The starting design is a 74-residue minibinder that lays two helices against a largely helical face of lysophospholipase L1 from Dethiosulfatibacter aminovorans DSM 17477. None of these binders has been made or assayed, so every structure and outcome is a computed prediction.

Target sequence: MKIVCLGDSLTECVGVDVRNTWPYMMTQNTNYKYDVINKGIRSDTTFGMLGRLHEDVLSENPNCVILCGGLNDCWFDTPANIIVSNIYAIVKRLEFNGIKTIIGIPPMAFDKDRLGDEFPYKPLGGWEKLDNLVSLYRETLIAICEEYEFSYFDMQEIFNNHSGNLEDLIGEDMIHPNEEGNRCLSEIVYEELMKIYKYNKKRAF

Starting design: MTDEERFRLRFARRDFFQAMDALERLREEFGGEGSEFYERYRDSHKPLMERYLELLKDSPFYEAAKRRYDRIFN

Predicted complex (target, then binder):
């Protein structure tokens, strides 16, 4: 089974060694032979993901795509409905090609208090608007996944349910998951993949 | 032009042309007569694309951007 992970820095897994990325860790499960290809690109937006869908995803002819994006769109003050429509368009293009999708709902990754006053970058719409936009985007995307019955996992929920506090899962940059955060994600994403494998096996009959 | 303004312009340019590529591909794949999905996607993006055109109007990229816009939205 071939899996492509399409996304941004949360998928590229900025800040950890390649062997500690959640896409790599999924390849280490011995129960099923997965070929997992990481197509995460730091700073990428959903327009970027949609634009490279042919070259980076369709060309690989995968069975499933794990799609996680929209945080950088929010940083650049893109309206939540536009971001969700881009995610939906990616899903429609994948469905048109017979490819299953699992959507990763990104976490509340940008917290001004956690980042501190010396953080050198400013969101284009300001910090208050960014926080509200990420929250609105997450809520809207979850609602769309529920309405259309898209398979999804919520990265923020996964982190909140882990036995450690959130800071045990986030790296020194206070944004990107560390090794433990990546391991936590890899376990849940693997479980979602197993649901799709069982579903595909039933359809073959 | 400040560094922040220069960055905003580079982002608007990149985002606009990536959006045009996406719209053209979606039209090719889903834009047949009566396609509700493509029409809704296109119409929802029009205001943002107009905002980007305004940001680009004094740049060397405007004429190319306007031609792409007109091809999709005219």

On the binder's first helix, F7 and F11 rest on target F76, while D15, Q18 and A19 gather around target F47. Farther along, R25, L26, E29 and F30 meet target R93. On the second helix, F37 covers target Y88, A89 and K92, and Y41 and H45 hydrogen-bond to target N86. Residues belong to the binder unless marked as the target's.

## Round 1: R25E

Problem: With R25E, is the binder predicted to become less sticky toward the target?

Solution: No, it is predicted to become stickier. On the first helix, R25 holds a positive charge beside target R93, whereas E25 forms a salt bridge with it. Turning repulsion into attraction probably explains the gain, and this variant becomes the current lead.

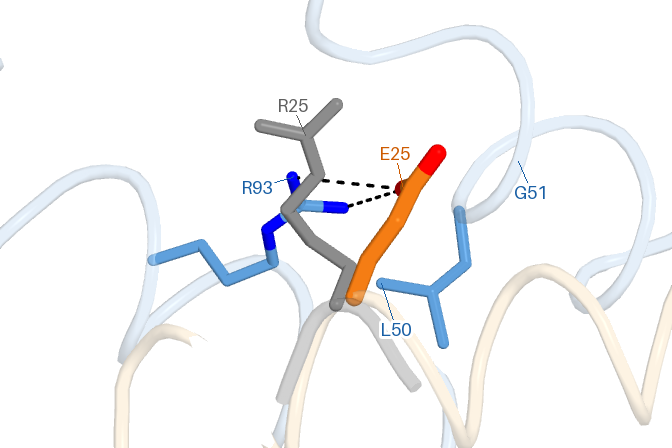
R25E is shown with the old side chain gray, the new one orange, and target L50, G51 and R93 blue. Each close-up shows one of several predicted models, with close polar atoms joined by dashes; the text goes by what most predictions agree on, which may be fewer bonds.

## Round 2: F37Y

Problem: What happens to predicted affinity when F37Y is introduced?

Solution: Predicted affinity falls. The second-helix ring still meets target Y88 and K92 but leaves A89. Elsewhere, Y41 stops packing against target N86, and R51 gains a salt bridge to target D77. The added hydroxyl may fit this patch poorly, and F37 stays.

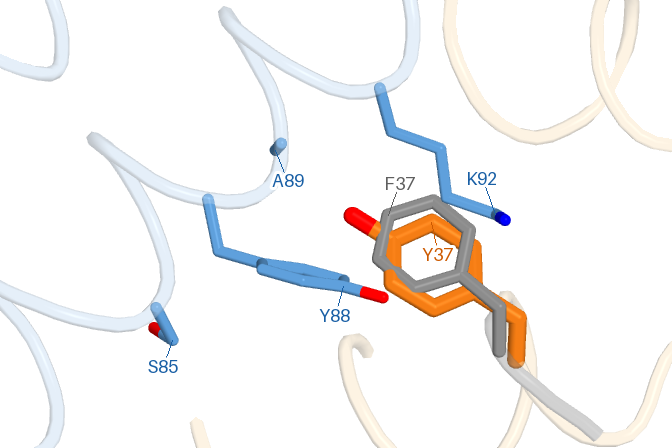
F37Y is shown with target S85, Y88, A89 and K92.

## Round 3: R14M/Q18H/L48V

Problem: Does R14M/Q18H/L48V improve modelled binding?

Solution: No, modelled binding is far worse. Position 14 loses contacts that were only faint, position 18 moves from target F47 to G48, and position 48 moves from target F47 to I82. Uncovering the target's aromatic ring may be costly, but no mutation is tested alone here. All three are dropped.

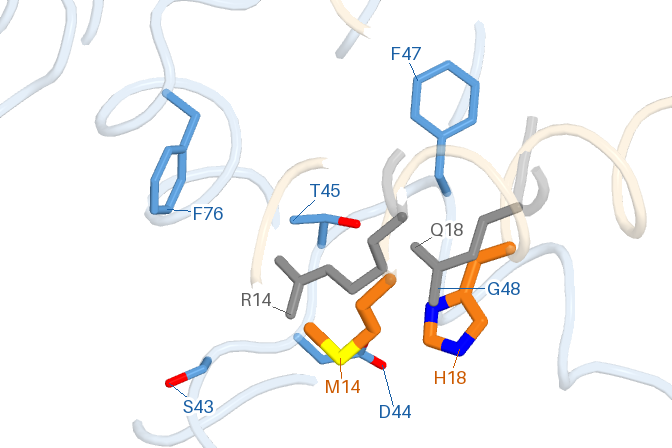
Q18H and R14M appear with target S43, T45, F47, G48 and F76.

## Round 4: Y52P

Problem: How would you evaluate the effect of Y52P on computed affinity?

Solution: Computed affinity decreases sharply. Y52 only grazes target T78, yet the variant cannot be placed reliably on the target. Proline lacks a backbone amide hydrogen and probably disrupts the second helix. The current lead stands.

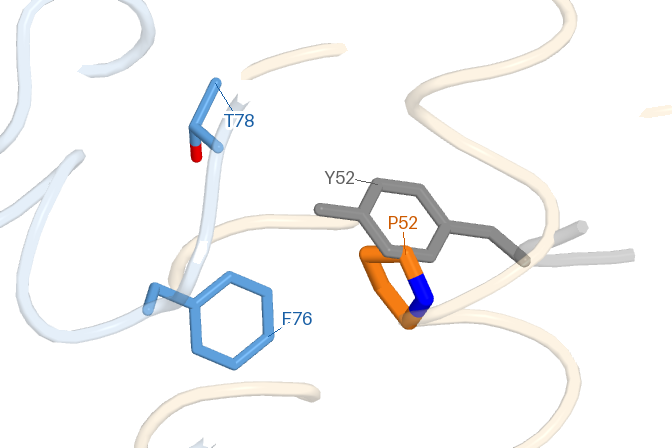
Y52P is shown with target F76 and T78.

## Round 5: Q18A

Problem: Might Q18A make this a weaker binder in the predictions?

Solution: It is predicted to be about equivalent. Alanine gives up glutamine's packing against target F47 and merely brushes that area. Meanwhile, D15 settles against target T45 and R51 hydrogen-bonds to the backbone of target D77, perhaps compensating. The current lead keeps Q18.

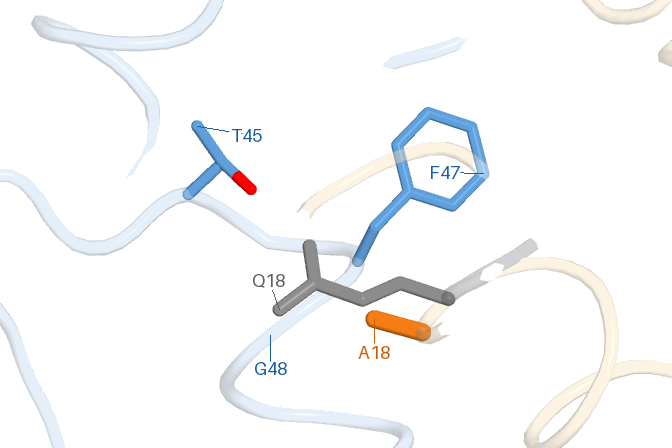
Q18A appears with target T45, F47 and G48.

## Round 6: F7L/F37A/S44D

Problem: How does predicted binding shift, if at all, with F7L/F37A/S44D?

Solution: Predicted binding shifts steeply downward, and no dependable bound arrangement emerges. The mutations remove the rings that meet target F76 and target Y88, A89 and K92, and put a charge near target I82. Lost hydrophobic packing is a plausible cause, though the effects cannot be separated. The set is discarded.

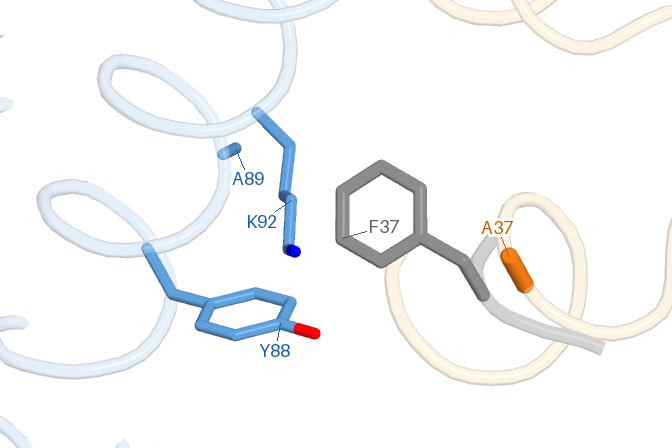
F37A is shown with target Y88, A89 and K92.

## Round 7: F11I/R14Y/Y52R

Problem: With F11I/R14Y/Y52R, is the binder expected to become less sticky?

Solution: Yes, it is expected to be far less sticky. In the current lead, F11 rests on target F76, while R14 and Y52 only skim the surface. The variant's placement is too uncertain for contacts to explain the loss, and none of the mutations is kept.

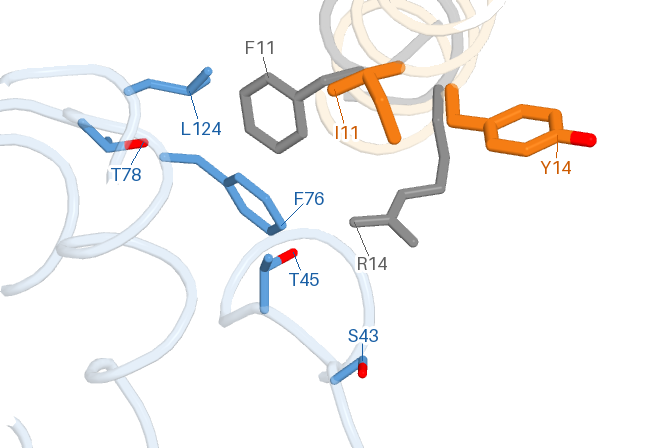
F11I and R14Y are laid onto the earlier design's pose, with target S43, T45, F76, T78 and L124.

## Round 8: D21K

Problem: What happens to computed affinity when D21K is introduced?

Solution: Computed affinity rises. D21, on the first helix, has no lasting partner. The longer, positive lysine forms a salt bridge with target E55 and a hydrogen bond to the backbone of target G51, which likely drive the gain. D15 also picks up target T45, while Q18 slips off target F47. K21 joins E25 in the current lead.

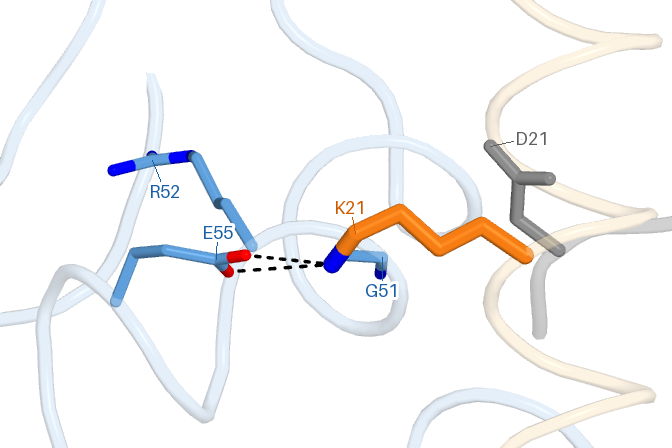
D21K appears with target G51, R52 and E55.

## Round 9: S44T

Problem: Does S44T improve predicted binding?

Solution: No, it is predicted to be roughly neutral. On the second helix, serine grazes target I82, and threonine adds only glancing contact with target N81 and S85. Packing gains and losses elsewhere may cancel out. S44 stays.

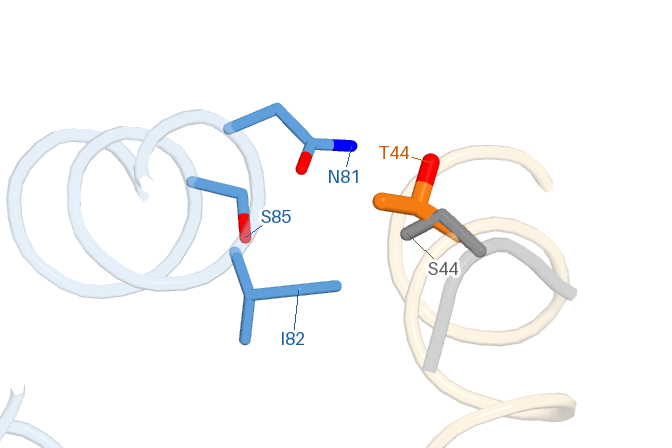
S44T is shown with target N81, I82 and S85.

## Round 10: Q18F/K21Q/R51V

Problem: What is the effect of Q18F/K21Q/R51V on modelled affinity?

Solution: Modelled affinity decreases. F18 reaches target F47 as well as G48, but Q21 loses lysine's salt bridge and backbone hydrogen bond, and V51 gives up faint contact with target F76 and D77. Round 8 makes the loss of K21 a likely, though unproven, cause. The current lead is unchanged.

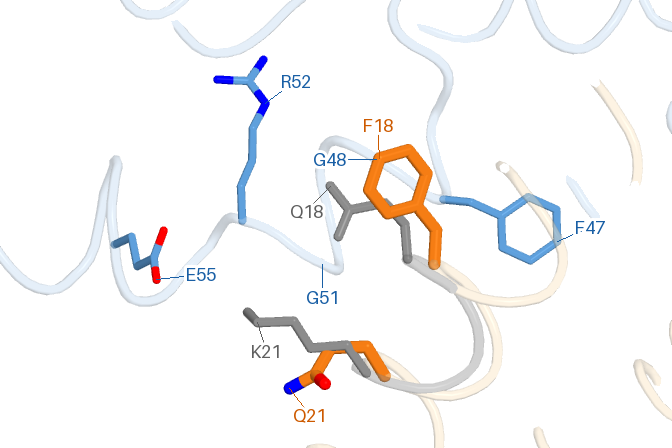
Q18F and K21Q appear with target F47, G48, G51, R52 and E55.

## Round 11: E4Q/F11Q/L26I

Problem: Could you tell me whether E4Q/F11Q/L26I is predicted to weaken the binder?

Solution: It is predicted to bind more strongly, in fact. Where E4 has no stable contact, Q4 lies against target K122 and hydrogen-bonds to its backbone. Q11 still meets target F76, and I26 keeps target R93 while releasing A89.

Elsewhere, F7 gains target Y121, Q18 regains target F47, and E29 hydrogen-bonds to target H54, although some packing around target K92 and R93 is lost. A better hold on the target's loop may help, but the credit belongs to the set. All three first-helix mutations enter the current lead.

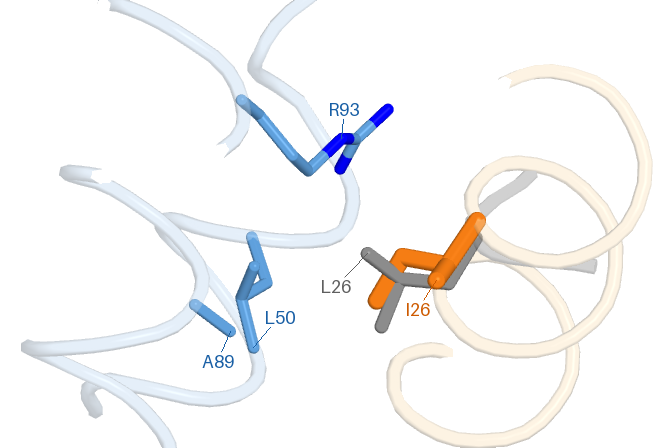
L26I is shown with target L50, A89 and R93.

## Round 12: Y41R

Problem: Which way, if any, does computed binding shift with Y41R?

Solution: Computed binding shifts far downward. Y41 nestles against target L50, N86 and A89 and hydrogen-bonds to that asparagine. Arginine finds no lasting partner, and the binder changes position, losing packing against target W75, G51 and I82. A flexible, charged chain seems a poor substitute for this ring, so Y41 stays.

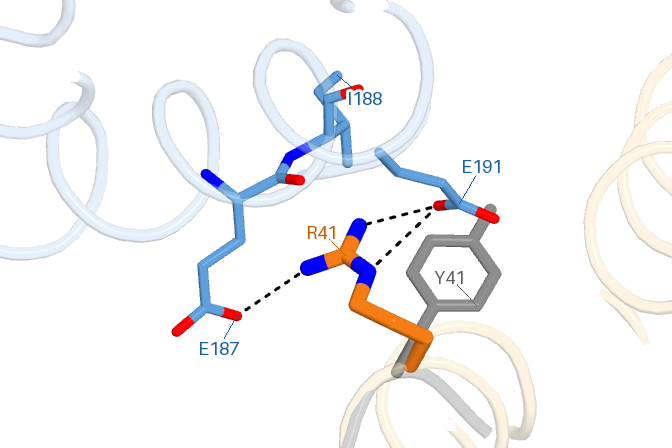
Y41R is shown with the old binder laid onto the new pose, alongside target E187, I188 and E191.

## Round 13: D15G/K21A/E25S

Problem: With D15G/K21A/E25S, does the modelled binder become less sticky?

Solution: Yes, it is modelled as much less sticky. G15 loses target T45 and F47, A21 loses target G51 and E55, and S25 offers target R93 a hydrogen bond in place of a salt bridge. The binder also shifts. Losing these charge pairs probably hurts, and glycine may loosen the first helix. The set is not kept.

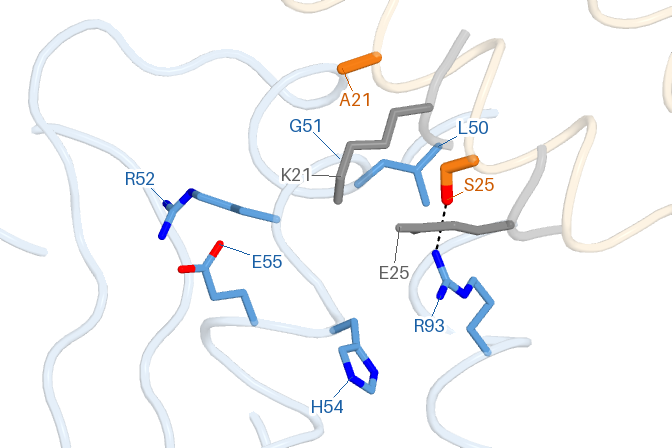
E25S and K21A appear with target G51, H54, E55 and R93.

## Round 14: F7Y/F37E/L48F

Problem: What happens to expected affinity when F7Y/F37E/L48F is introduced?

Solution: Expected affinity falls. Y7 retains target W75, F76 and Y121 but loses L124, and E37 hardly reaches target Y88 and K92. F48 keeps target F47 and adds T78 and P79. The missing ring at position 37 may outweigh that added packing, though it is not tested alone. The current lead stands.

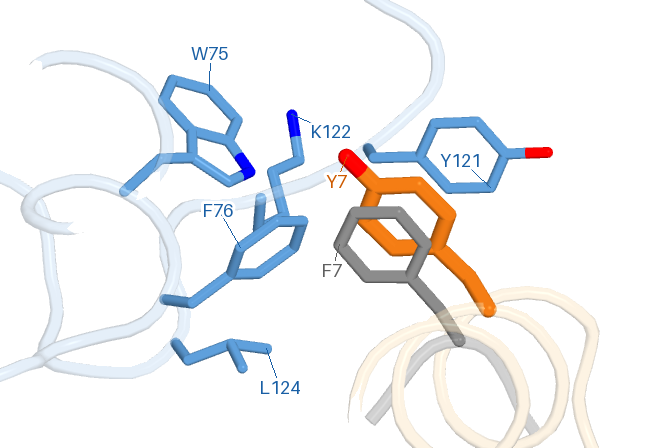
F7Y is shown with target W75, F76, Y121, K122 and L124.

## Round 15: Q18A

Problem: Does Q18A improve predicted binding in the current lead?

Solution: No, the prediction is again roughly neutral. Alanine keeps target F47 but loses G48. K21 packs less against target G51, while E25 no longer sits near the like charge of target E55. Glutamine seems dispensable here, but with no clear gain, Q18 remains.

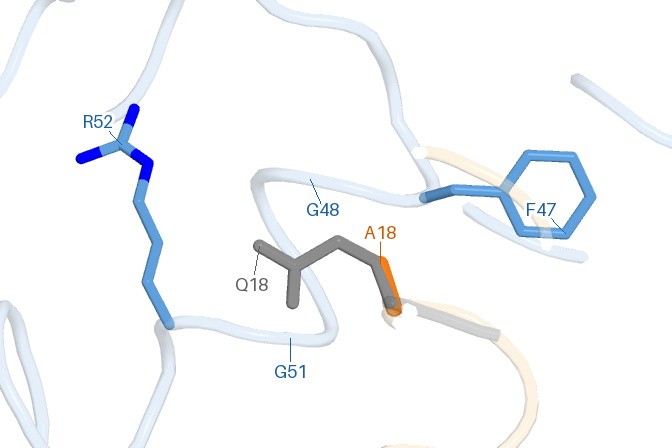
Q18A appears with target F47, G48, G51 and R52.

## Round 16: E25W

Problem: How would you evaluate the effect of E25W on predicted affinity?

Solution: Predicted affinity decreases greatly. E25 lies against target H54 and pairs with target R93. Tryptophan cannot form that salt bridge and may be too bulky, although no trustworthy placement of the variant is available to confirm this. E25 stays.

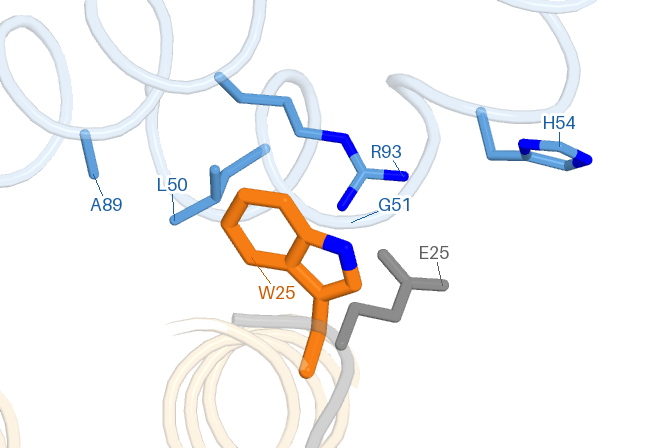
E25W is shown with target L50, G51, H54, A89 and R93.

## What the target wants

The best design is the lead from round 11. It carries E4Q/F11Q/D21K/R25E/L26I and is predicted to bind far better than the start, with a confidently modelled interface.

Final design: MTDQERFRLRQARRDFFQAMKALEEIREEFGGEGSEFYERYRDSHKPLMERYLELLKDSPFYEAAKRRYDRIFN

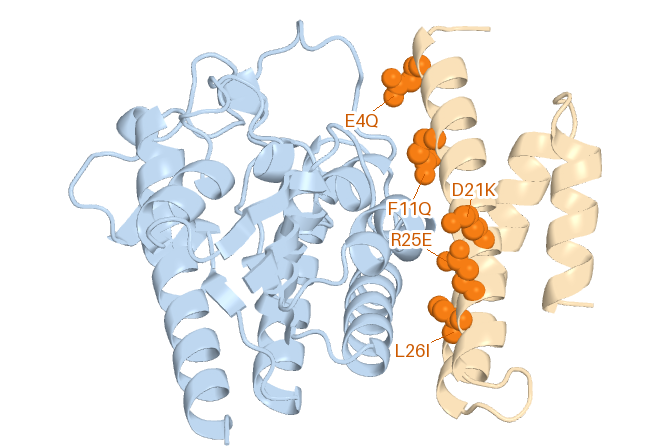
The final complex has the target in pale blue and the binder in pale orange, with side chains that differ from the start as orange spheres.

The predictions favor complementary charges along the first helix: lysine at 21 for target E55, and glutamates at 25 and 29 for target R93. Single mutations support the choices at 21 and 25. Q4, Q11 and I26 are favored as a group.

They also favor keeping the aromatic contacts: F7 among target W75, F76, Y121 and L124, F37 over target Y88, A89 and K92, and Y41 hydrogen-bonded to target N86. Target F47 stays covered by D15, Q18, A19, H45, L48 and M49. Alanine at 18 and threonine at 44 are tolerated.

The predictions argue against proline at 52, arginine at 41, arginine or tryptophan at 25, and even an added hydroxyl at 37. Combinations that strip away the salt bridges at 21 or 25, or the ring at 37, are also best avoided.